Target, a phage protein Gp138 N-terminal domain-containing protein from Deinococcus: MITTAQLQSLTRPQLKRVFEALGNDLLIVRPTTTVNADGFDSPGVEVSAIVRGLLLPISTDRRVKLAATGGQLAIPAFEALLPHDAPVTEPGFVIRLAGVNYYPTADAIDEGSQGVLLVVPLAAPGNRG

Starting design, a 69-residue minibinder: SDEEVEELYRALGPEMAQGLLRIDGAAIRAERELRAIDPNDPERRRVIDEELDEVLAGYRTAREVVERQ

Structure prediction before any mutation:
Amino acid sequence: MITTAQLQSLTRPQLKRVFEALGNDLLIVRPTTTVNADGFDSPGVEVSAIVRGLLLPISTDRRVKLAATGGQLAIPAFEALLPHDAPVTEPGFVIRLAGVNYYPTADAIDEGSQGVLLVVPLAAPGNRG
Amino acid sequence: SDEEVEELYRALGPEMAQGLLRIDGAAIRAERELRAIDPNDPERRRVIDEELDEVLAGYRTAREVVERQ
């Protein structure tokens, strides 16, 4: 009947339209390193991609469950819902919206394991741990 | 086209078609409603939350059809 690949081909364009209608332009920001004039590494950042997606608070019920069991340094308070091809599978990025930095608390999740929707759990702004 | 879409949905079966139509319907309503709402109006968040719920429900329905096969 319907394969995973067919599901992807049907839903990926639909979700793209959803993100266009409901979402925001989210900046994927990654650290860079350059060598300064003194020969030392000079840390910096650069915008590696702009992704149309949704950045929303996690529900109160989910936050309570995660707070009871979750990471001791950073408890997720927000989630980014992103298209399947967002460049967020490699860790080490920050999501920026309207000048505010949101730090991932875990690796991106393939929601439903169908290669259609990515979810990134995020810490509250200004609370890295 | 309408004919191509109708033929596709017939081939998909009613449950899959329902799931995909929920996603499309949510996107269409969201685009129409959000265009009419002041960008700073808190009503935008309510519309986003409601239509996102429809999208995720539609996706879950479609996913579950695939998982049962």
């Amino acid at each position: 009947m319907i394969t995973t690949a067919q599901l992807q081909s049907l839903t990926r364009p639909q979700l793209k339209r959803v993100f266009e209608a409901l979402g925001n332009d989210l900046l994927i920001v990654r650290p860079t390193t350059t060598v300064n004039a003194d020969g030392f590494d000079s840390p910096g950042v650069e915008v590696s991609a702009i992704v149309r997606g949704l950045l929303l608070p996690i529900s109160t019920d989910r936050r309570v469950k995660l707070a009871a069991t979750g990471g001791q340094l950073a408890i997720p308070a927000f989630e980014a819902l992103l298209p399947h091809d967002a460049p967020v599978t490699e860790p080490g990025f920050v999501i920026r919206l309207a000048g505010v930095n949101y730090y991932p608390t875990a690796d991106a999740i393939d929601e439903g394991s169908q290669g259609v929707l990515l979810v990134v759990p995020l810490a509250a702004p200004g609370n890295r741990g | 086209s309408d004919e191509e879409v109708e033929e596709l949905y017939r081939a998909l079966g009613p449950e899959m078609a329902q799931g995909l139509l929920r996603i499309d319907g949510a996107a269409i309503r969201a685009e129409r409603e959000l265009r009419a709402i002041d960008p700073n109006d808190p009503e935008r968040r309510r519309v986003i939350d409601e239509e996102l719920d429809e999208v995720l429900a539609g996706y879950r329905t479609a996913r579950e059809v695939v998982e049962r096969q």

The site centers on a helical stretch of the target, where the nonpolar Leu7, Leu10, Leu15, Val18 and Leu22 lie alongside the polar Gln14 and Arg17. The target also contributes its N-terminus (Met1 and Ile2), a group of strand leucines (Leu54, Leu56 and Leu81) and a loop running from Glu111 to Leu117. The binder covers this surface mainly with its second and third helices, while its first helix meets target Ile2 and Leu10.

All structures and binding outcomes described here are computational predictions, and none comes from an assay. Each variant is built on and compared with the parent sequence, meaning the best design at that point. Residues belong to the binder unless identified as the target's.

The first variant changes Arg63 to Leu in helix 3, where the arginine rests against target Gly112 and Gln114. The predicted verdict is neutral for binding, and the parent sequence is retained. Leucine keeps the contact with target Gly112 but gives up target Gln114, and some packing rearranges elsewhere. A positive charge therefore seems unnecessary at this position.

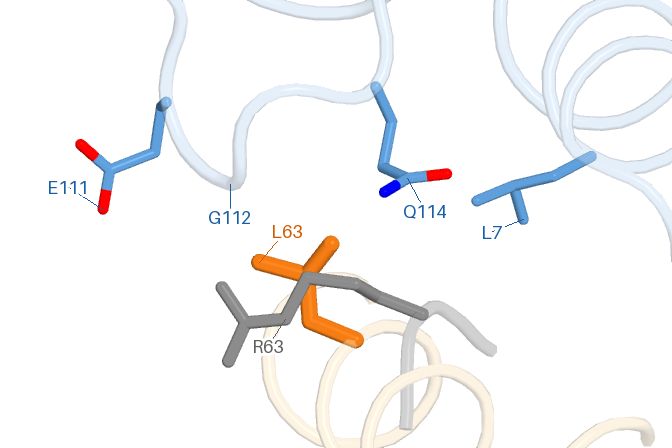
Arg63 to Leu beside target Leu7, Glu111, Gly112 and Gln114, with the old side chain in gray, the new one in orange and target residues in blue. These views use one predicted model apiece and draw its polar contacts as dashes; the discussion ignores those that don't recur across predictions.

The next variant combines Asp24 to Arg in helix 2 with Ala62 to Leu in helix 3. Asp24 forms a hydrogen bond to target Gln14 and a salt bridge with target Arg17, whereas Ala62 only grazes target Leu7. The pair is predicted to be very harmful to binding and is dropped. Arg24 still lies against target Gln14, but loses the hydrogen bond and brings a positive charge close to target Arg17. Leu62 finds no lasting contact, and the backbone hydrogen bond from Leu20 to target Gln14 disappears. Charge repulsion is a plausible cause, although the two substitutions are not separated.

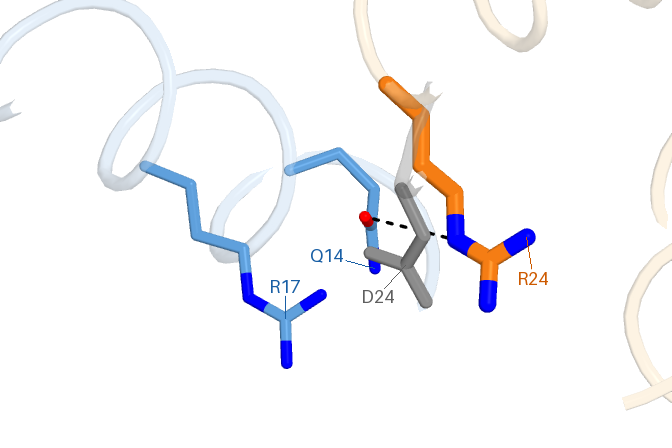
Asp24 to Arg, with target Gln14 and Arg17.

Leu12 to Glu in helix 1 is paired with Arg45 to His in helix 3. Leu12 contacts target Ile2 and Leu10, and Arg45 lies against target Pro57. Relative to the parent sequence, the computed outcome is strongly negative for binding, and neither substitution is kept. The variant cannot be placed reliably on the target, so its contacts are unknown. A carboxylate beside two hydrophobic side chains would probably be costly, but the histidine may also contribute.

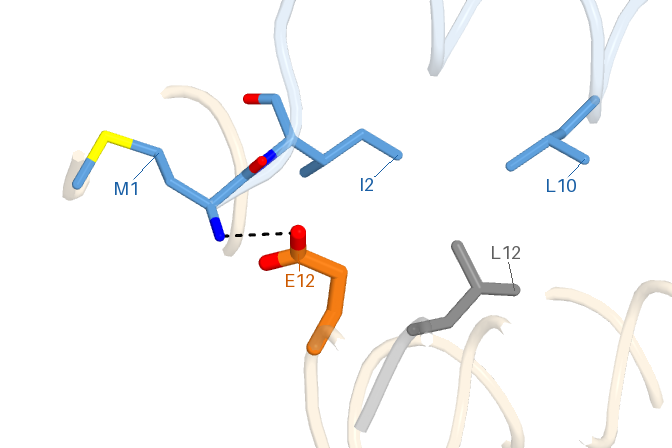
Leu12 to Glu, with target Met1, Ile2 and Leu10.

Leu56 to Ala and Glu67 to Gly both fall in helix 3. The original residues make only marginal contacts, Leu56 with target Leu81 and Leu117, and Glu67 with target Gly112 and Gln114. Modelling suggests that the pair greatly hinders recognition of the target, and the parent sequence stands. Neither new residue engages the target consistently, and Leu52 trades its contact with target Leu81 for one with target Leu56. Alanine may leave the hydrophobic patch underfilled, while the flexible glycine may weaken the helix.

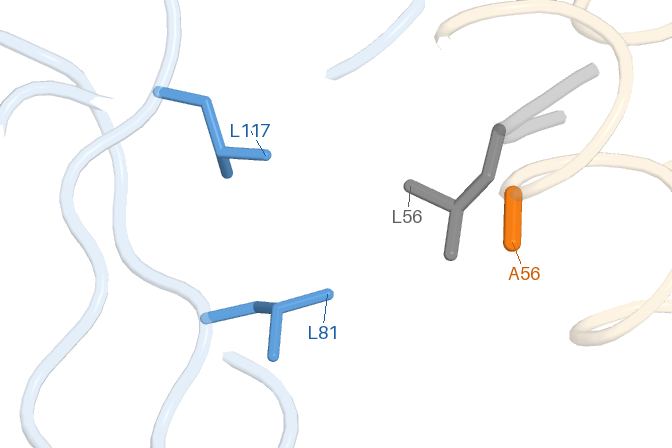
Binder Leu56 to Ala, with target Leu81 and Leu117.

Glu67 to Gly recurs, now with Asp53 to Thr in the same helix. Asp53 has no stable partner on the target, and Glu67 sits at the fringe of the target loop. The calculations indicate that this combination disfavors complex formation, and it is set aside. Neither replacement makes a steady contact, yet the binder shifts, losing packing against target Gln14, Leu22 and Pro57. Threonine and glycine are both poor helix formers, so an indirect effect through helix 3 is possible.

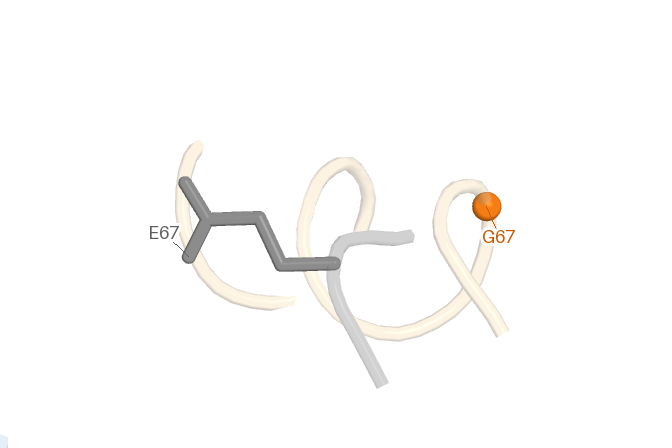
Glu67 to Gly, with the old binder laid onto the new pose and no target residue near enough to be drawn.

Tyr59 to Phe removes a single hydroxyl group from helix 3. The tyrosine hydrogen-bonds to the backbone of target Glu111 and packs against that residue and target Val116. The predicted verdict is strongly destabilizing for binding, so Tyr59 stays. No dependable bound arrangement emerges for the variant. Because the aromatic ring is preserved, the result points to the hydrogen bond as an anchor on the target loop.

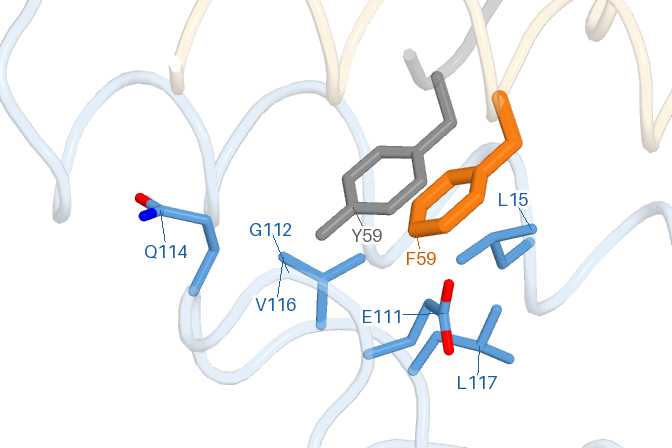
Tyr59 to Phe, with target Leu15, Glu111, Gly112, Gln114, Val116 and Leu117.

Ile48 to Thr and Val55 to Ser introduce two hydroxyl groups into helix 3. Ile48 lightly brushes target Leu22, Leu54 and Leu56, and Val55 sits against target Val18. For binding to the target, the pair is predicted to be very harmful, and it is not carried forward. The modelled complex is too uncertain for contacts to be assigned. Smaller, polar side chains probably suit this nonpolar surface poorly, though the share of each substitution is unknown.

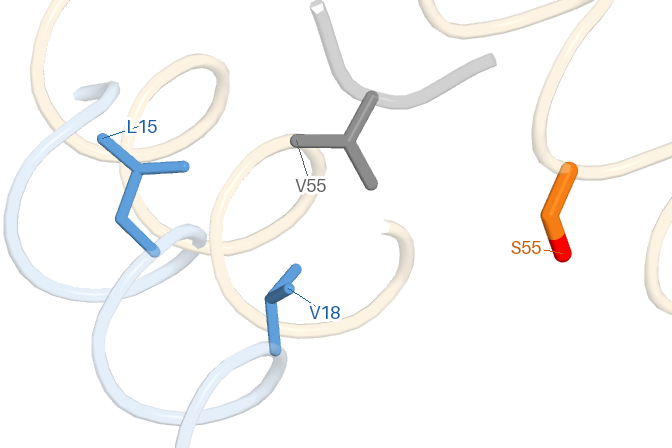
Val55 to Ser, with the variant laid onto the earlier design's pose beside target Leu15 and Val18.

Another variant joins Leu20 to Gln in helix 2 with Glu67 to Asp. Leu20 packs against target Leu10 and Gln14 and makes a backbone hydrogen bond to the latter, while Glu67 just reaches the target loop. The computed outcome is strongly negative for binding, leaving the parent sequence unchanged. No reliable placement is obtained. Glutamine may deprive target Leu10 of a hydrophobic partner, and aspartate generally supports a helix less well than glutamate, so either could matter.

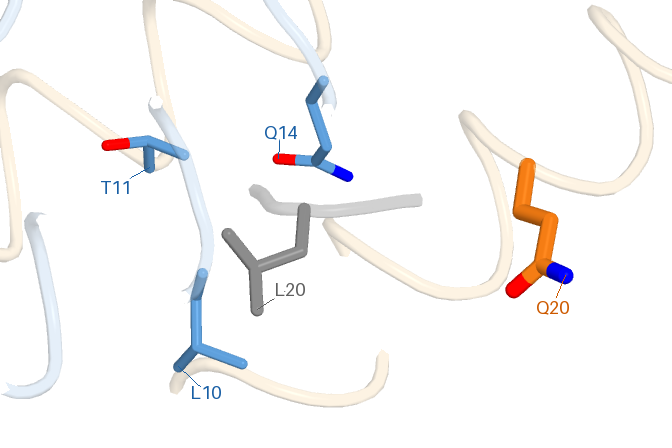
Leu20 to Gln, with the variant laid onto the earlier design's pose beside target Leu10, Thr11 and Gln14.

Val55 to Met is combined with Arg63 to Gln. The valine contacts target Val18, and the arginine contacts target Gly112 and Gln114. Modelling suggests that recognition of the target is greatly hindered, and the variant is discarded. Gln63 preserves both loop contacts, and Met55 reaches target Leu15 as well as Val18. However, Leu52 parts from target Leu54 and Leu81, and Glu51 from target Leu22. Since position 63 tolerates leucine, the likelier explanation is that the longer methionine displaces neighboring packing, although no variant isolates it.

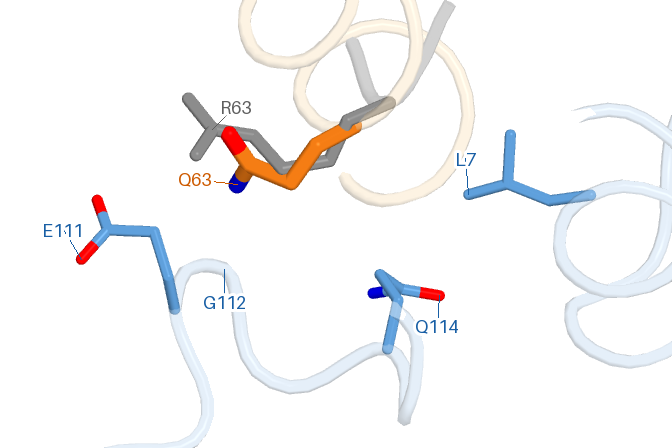
Arg63 to Gln, with target Leu7, Glu111, Gly112 and Gln114.

Ile23 to Phe alters a helix 2 residue that lies against target Gln14. The calculations indicate that it strongly disfavors complex formation, and isoleucine is retained. The variant has no well-defined position on the target. Both side chains are hydrophobic, so shape is the probable issue, with too little room for a rigid ring between the binder and target helices.

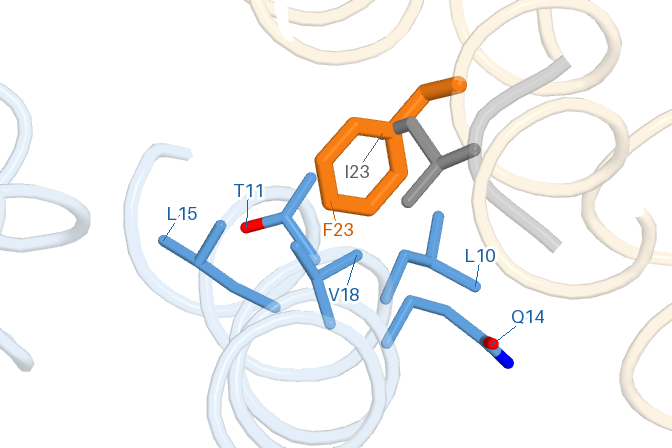
Ile23 to Phe, with target Leu10, Thr11, Gln14, Leu15 and Val18.

Met16 to Ala shortens a helix 2 side chain that touches target Ile2 and Leu7. The substitution is predicted to be strongly destabilizing for binding and is not adopted. Alanine holds neither contact, and a new hydrogen bond from Tyr9 to target Gln14 does not make up the difference. The length of methionine appears to matter for covering the nonpolar surface near the target's N-terminus.

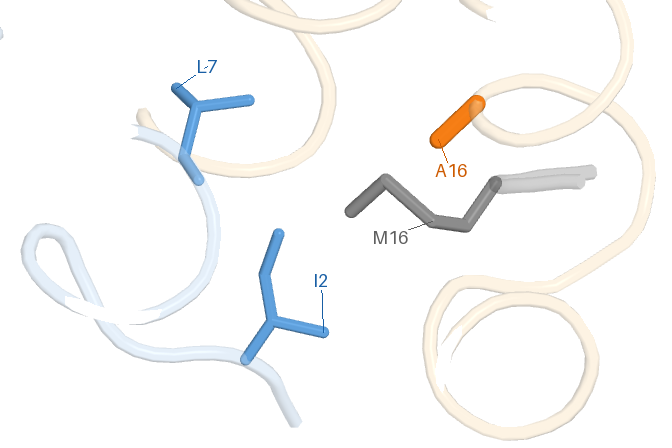
Met16 to Ala, with target Ile2 and Leu7.

Asp24 to Tyr replaces the carboxylate that pairs with target Gln14 and Arg17, this time with no accompanying substitution. Its predicted effect on binding is very harmful, and Asp24 remains. The bound arrangement is too uncertain to interpret. Together with the arginine variant, this suggests that the polar part of the site prefers a small, acidic partner to a bulky one.

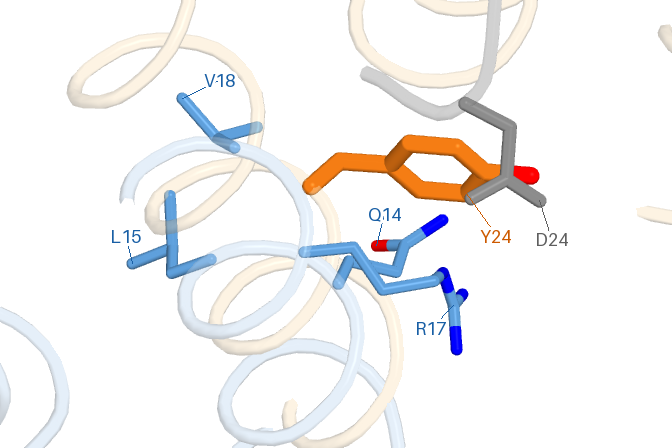
Asp24 to Tyr, with the variant laid onto the earlier design's pose beside target Gln14, Leu15, Arg17 and Val18.

Arg45 to Gln places a shorter, neutral side chain where helix 3 meets target Pro57. The computed outcome is positive for binding, and this variant becomes the parent sequence. Gln45 has no persistent contact with the target, while Leu52 gains one with target Leu56. That same gain also occurs in variants that do not improve, so the contacts alone do not explain the result.

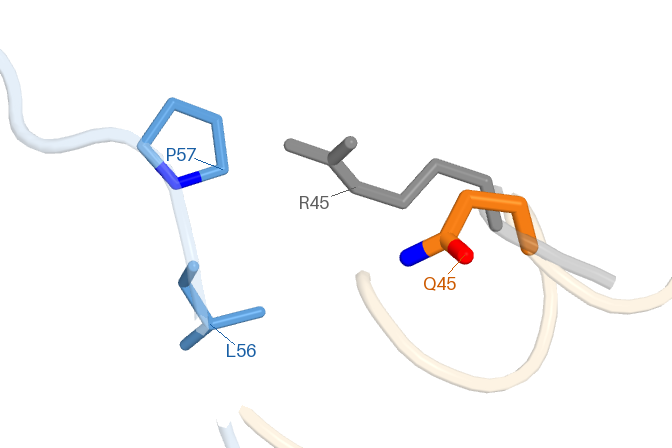
Arg45 to Gln, with target Leu56 and Pro57.

Tyr59 to Phe is then made in the Gln45 background. Here the tyrosine hydrogen-bonds to the backbone of target Glu111 and lies against target Val116 and Leu117. Modelling suggests that the substitution severely hinders recognition of the target, and it is rejected. Once again the binder cannot be positioned with confidence. The same response in two backgrounds strengthens the inference that the hydroxyl group is important.

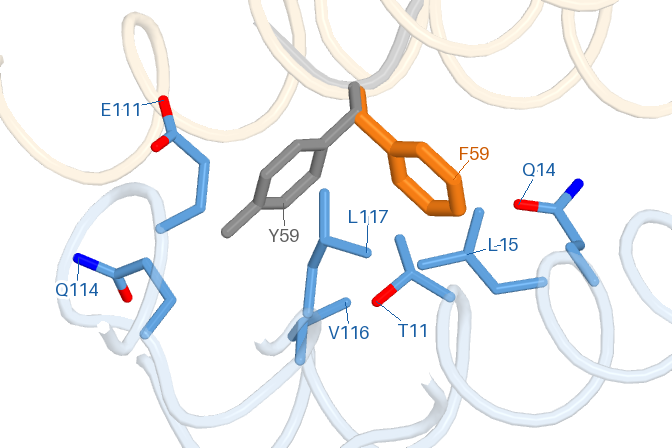
Tyr59 to Phe, with the variant laid onto the earlier design's pose among target residues including Glu111, Val116 and Leu117.

Leu52 to Met changes the helix 3 residue that faces target Leu54, Leu56 and Leu81. The calculations indicate that it disfavors complex formation, and the parent sequence keeps leucine. Methionine retains all three partners and adds target Val18, but Glu51 loses target Leu22 and binder Leu56 loses target Leu81. As may happen at position 55, a longer side chain seems to gain reach at its neighbors' expense.

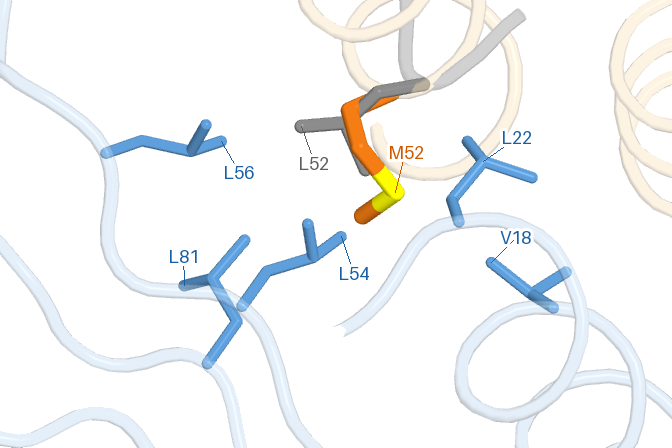
Leu52 to Met, with target Val18, Leu22, Leu54, Leu56 and Leu81.

Tyr9 to Glu and Leu12 to Val both lie in helix 1. In the current parent sequence, Tyr9 has no consistent target contact and Leu12 touches target Leu10. The predicted verdict is stabilizing for binding, and both substitutions join Gln45 in the new parent sequence. Glu9 likewise lacks a steady partner, while Val12 packs against target Ile2 instead of Leu10. A compact hydrophobic residue may fit this edge better, and glutamate may suit a position outside the interface, but neither can be credited alone.

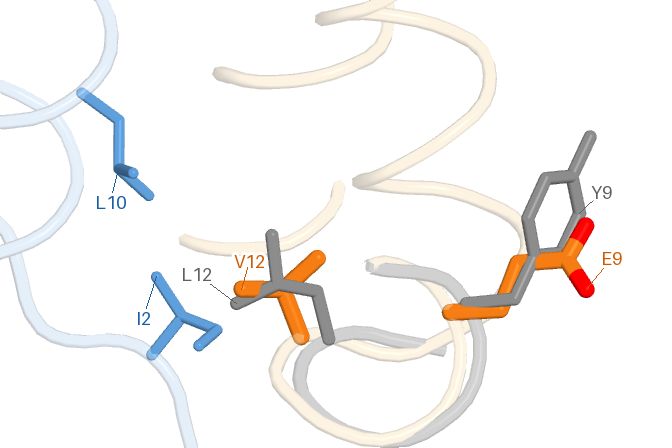
Leu12 to Val and Tyr9 to Glu, with target Ile2 and Leu10.

Leu20 to Ile is paired with Glu64 to Arg in helix 3. Leu20 packs against target Leu10 and Gln14, whereas Glu64 makes no lasting contact. The pair is predicted to be harmful to binding and is not kept. Ile20 preserves the contact with target Leu10 and the backbone hydrogen bond to target Gln14, but no longer packs against the glutamine, and Arg64 does not engage the target. The beta-branched isoleucine may fit less well than leucine, although the charge reversal at position 64 could also play a part.

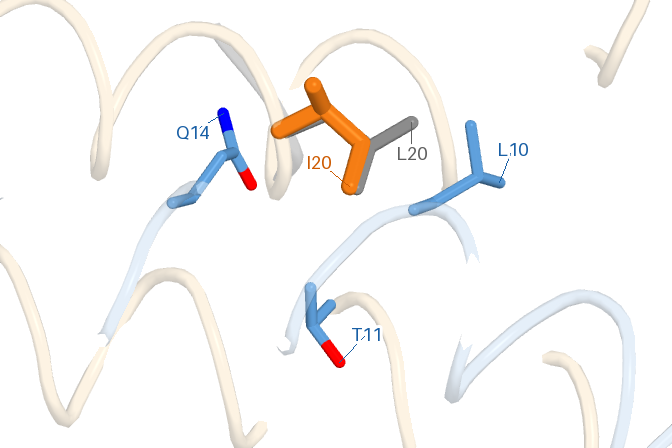
Leu20 to Ile, with target Leu10, Thr11 and Gln14.

The best design overall carries Tyr9 to Glu, Leu12 to Val and Arg45 to Gln. It is predicted to bind far better than the starting design, and its interface is modelled with confidence.

Final sequence: SDEEVEELERAVGPEMAQGLLRIDGAAIRAERELRAIDPNDPERQRVIDEELDEVLAGYRTAREVVERQ

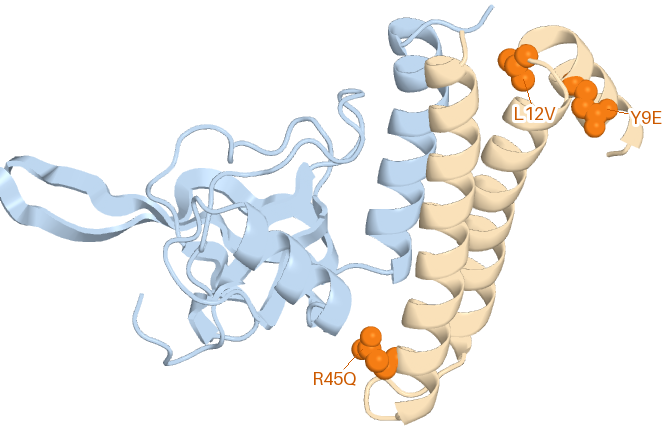
The whole final complex, with the target in pale blue, the binder in pale orange and the side chains that differ from the start as orange spheres.

Against this target, the predictions favor a closely fitted hydrophobic face with a few specific polar contacts. Near the target's N-terminus, they favor a nonpolar residue such as valine at position 12, the long Met16 against target Ile2 and Leu7, and leucine at position 20 against target Leu10 and Gln14. Further along, the preferred designs keep the aliphatic Ile23, Leu52, Val55 and Leu56, which together cover target Gln14, Val18, Leu54 and Leu81. The clearest polar preferences are Tyr59, whose hydroxyl reaches the backbone of target Glu111, and the small, acidic Asp24, which hydrogen-bonds to target Gln14. Target Arg17 also has an acidic partner, supplied by Asp24 in the starting model and by Glu31 in the final one.

Arginine appears dispensable at position 63, and glutamine is preferred to it at position 45. The predictions disfavor extra bulk at positions 23 and 24, methionine at 52, truncation at 16 and loss of the hydroxyl at 59. Less certainly, because the evidence comes from paired substitutions, they also argue against polar residues at positions 12, 20, 48 and 55, methionine at 55, alanine at 56 and glycine at 67 in helix 3.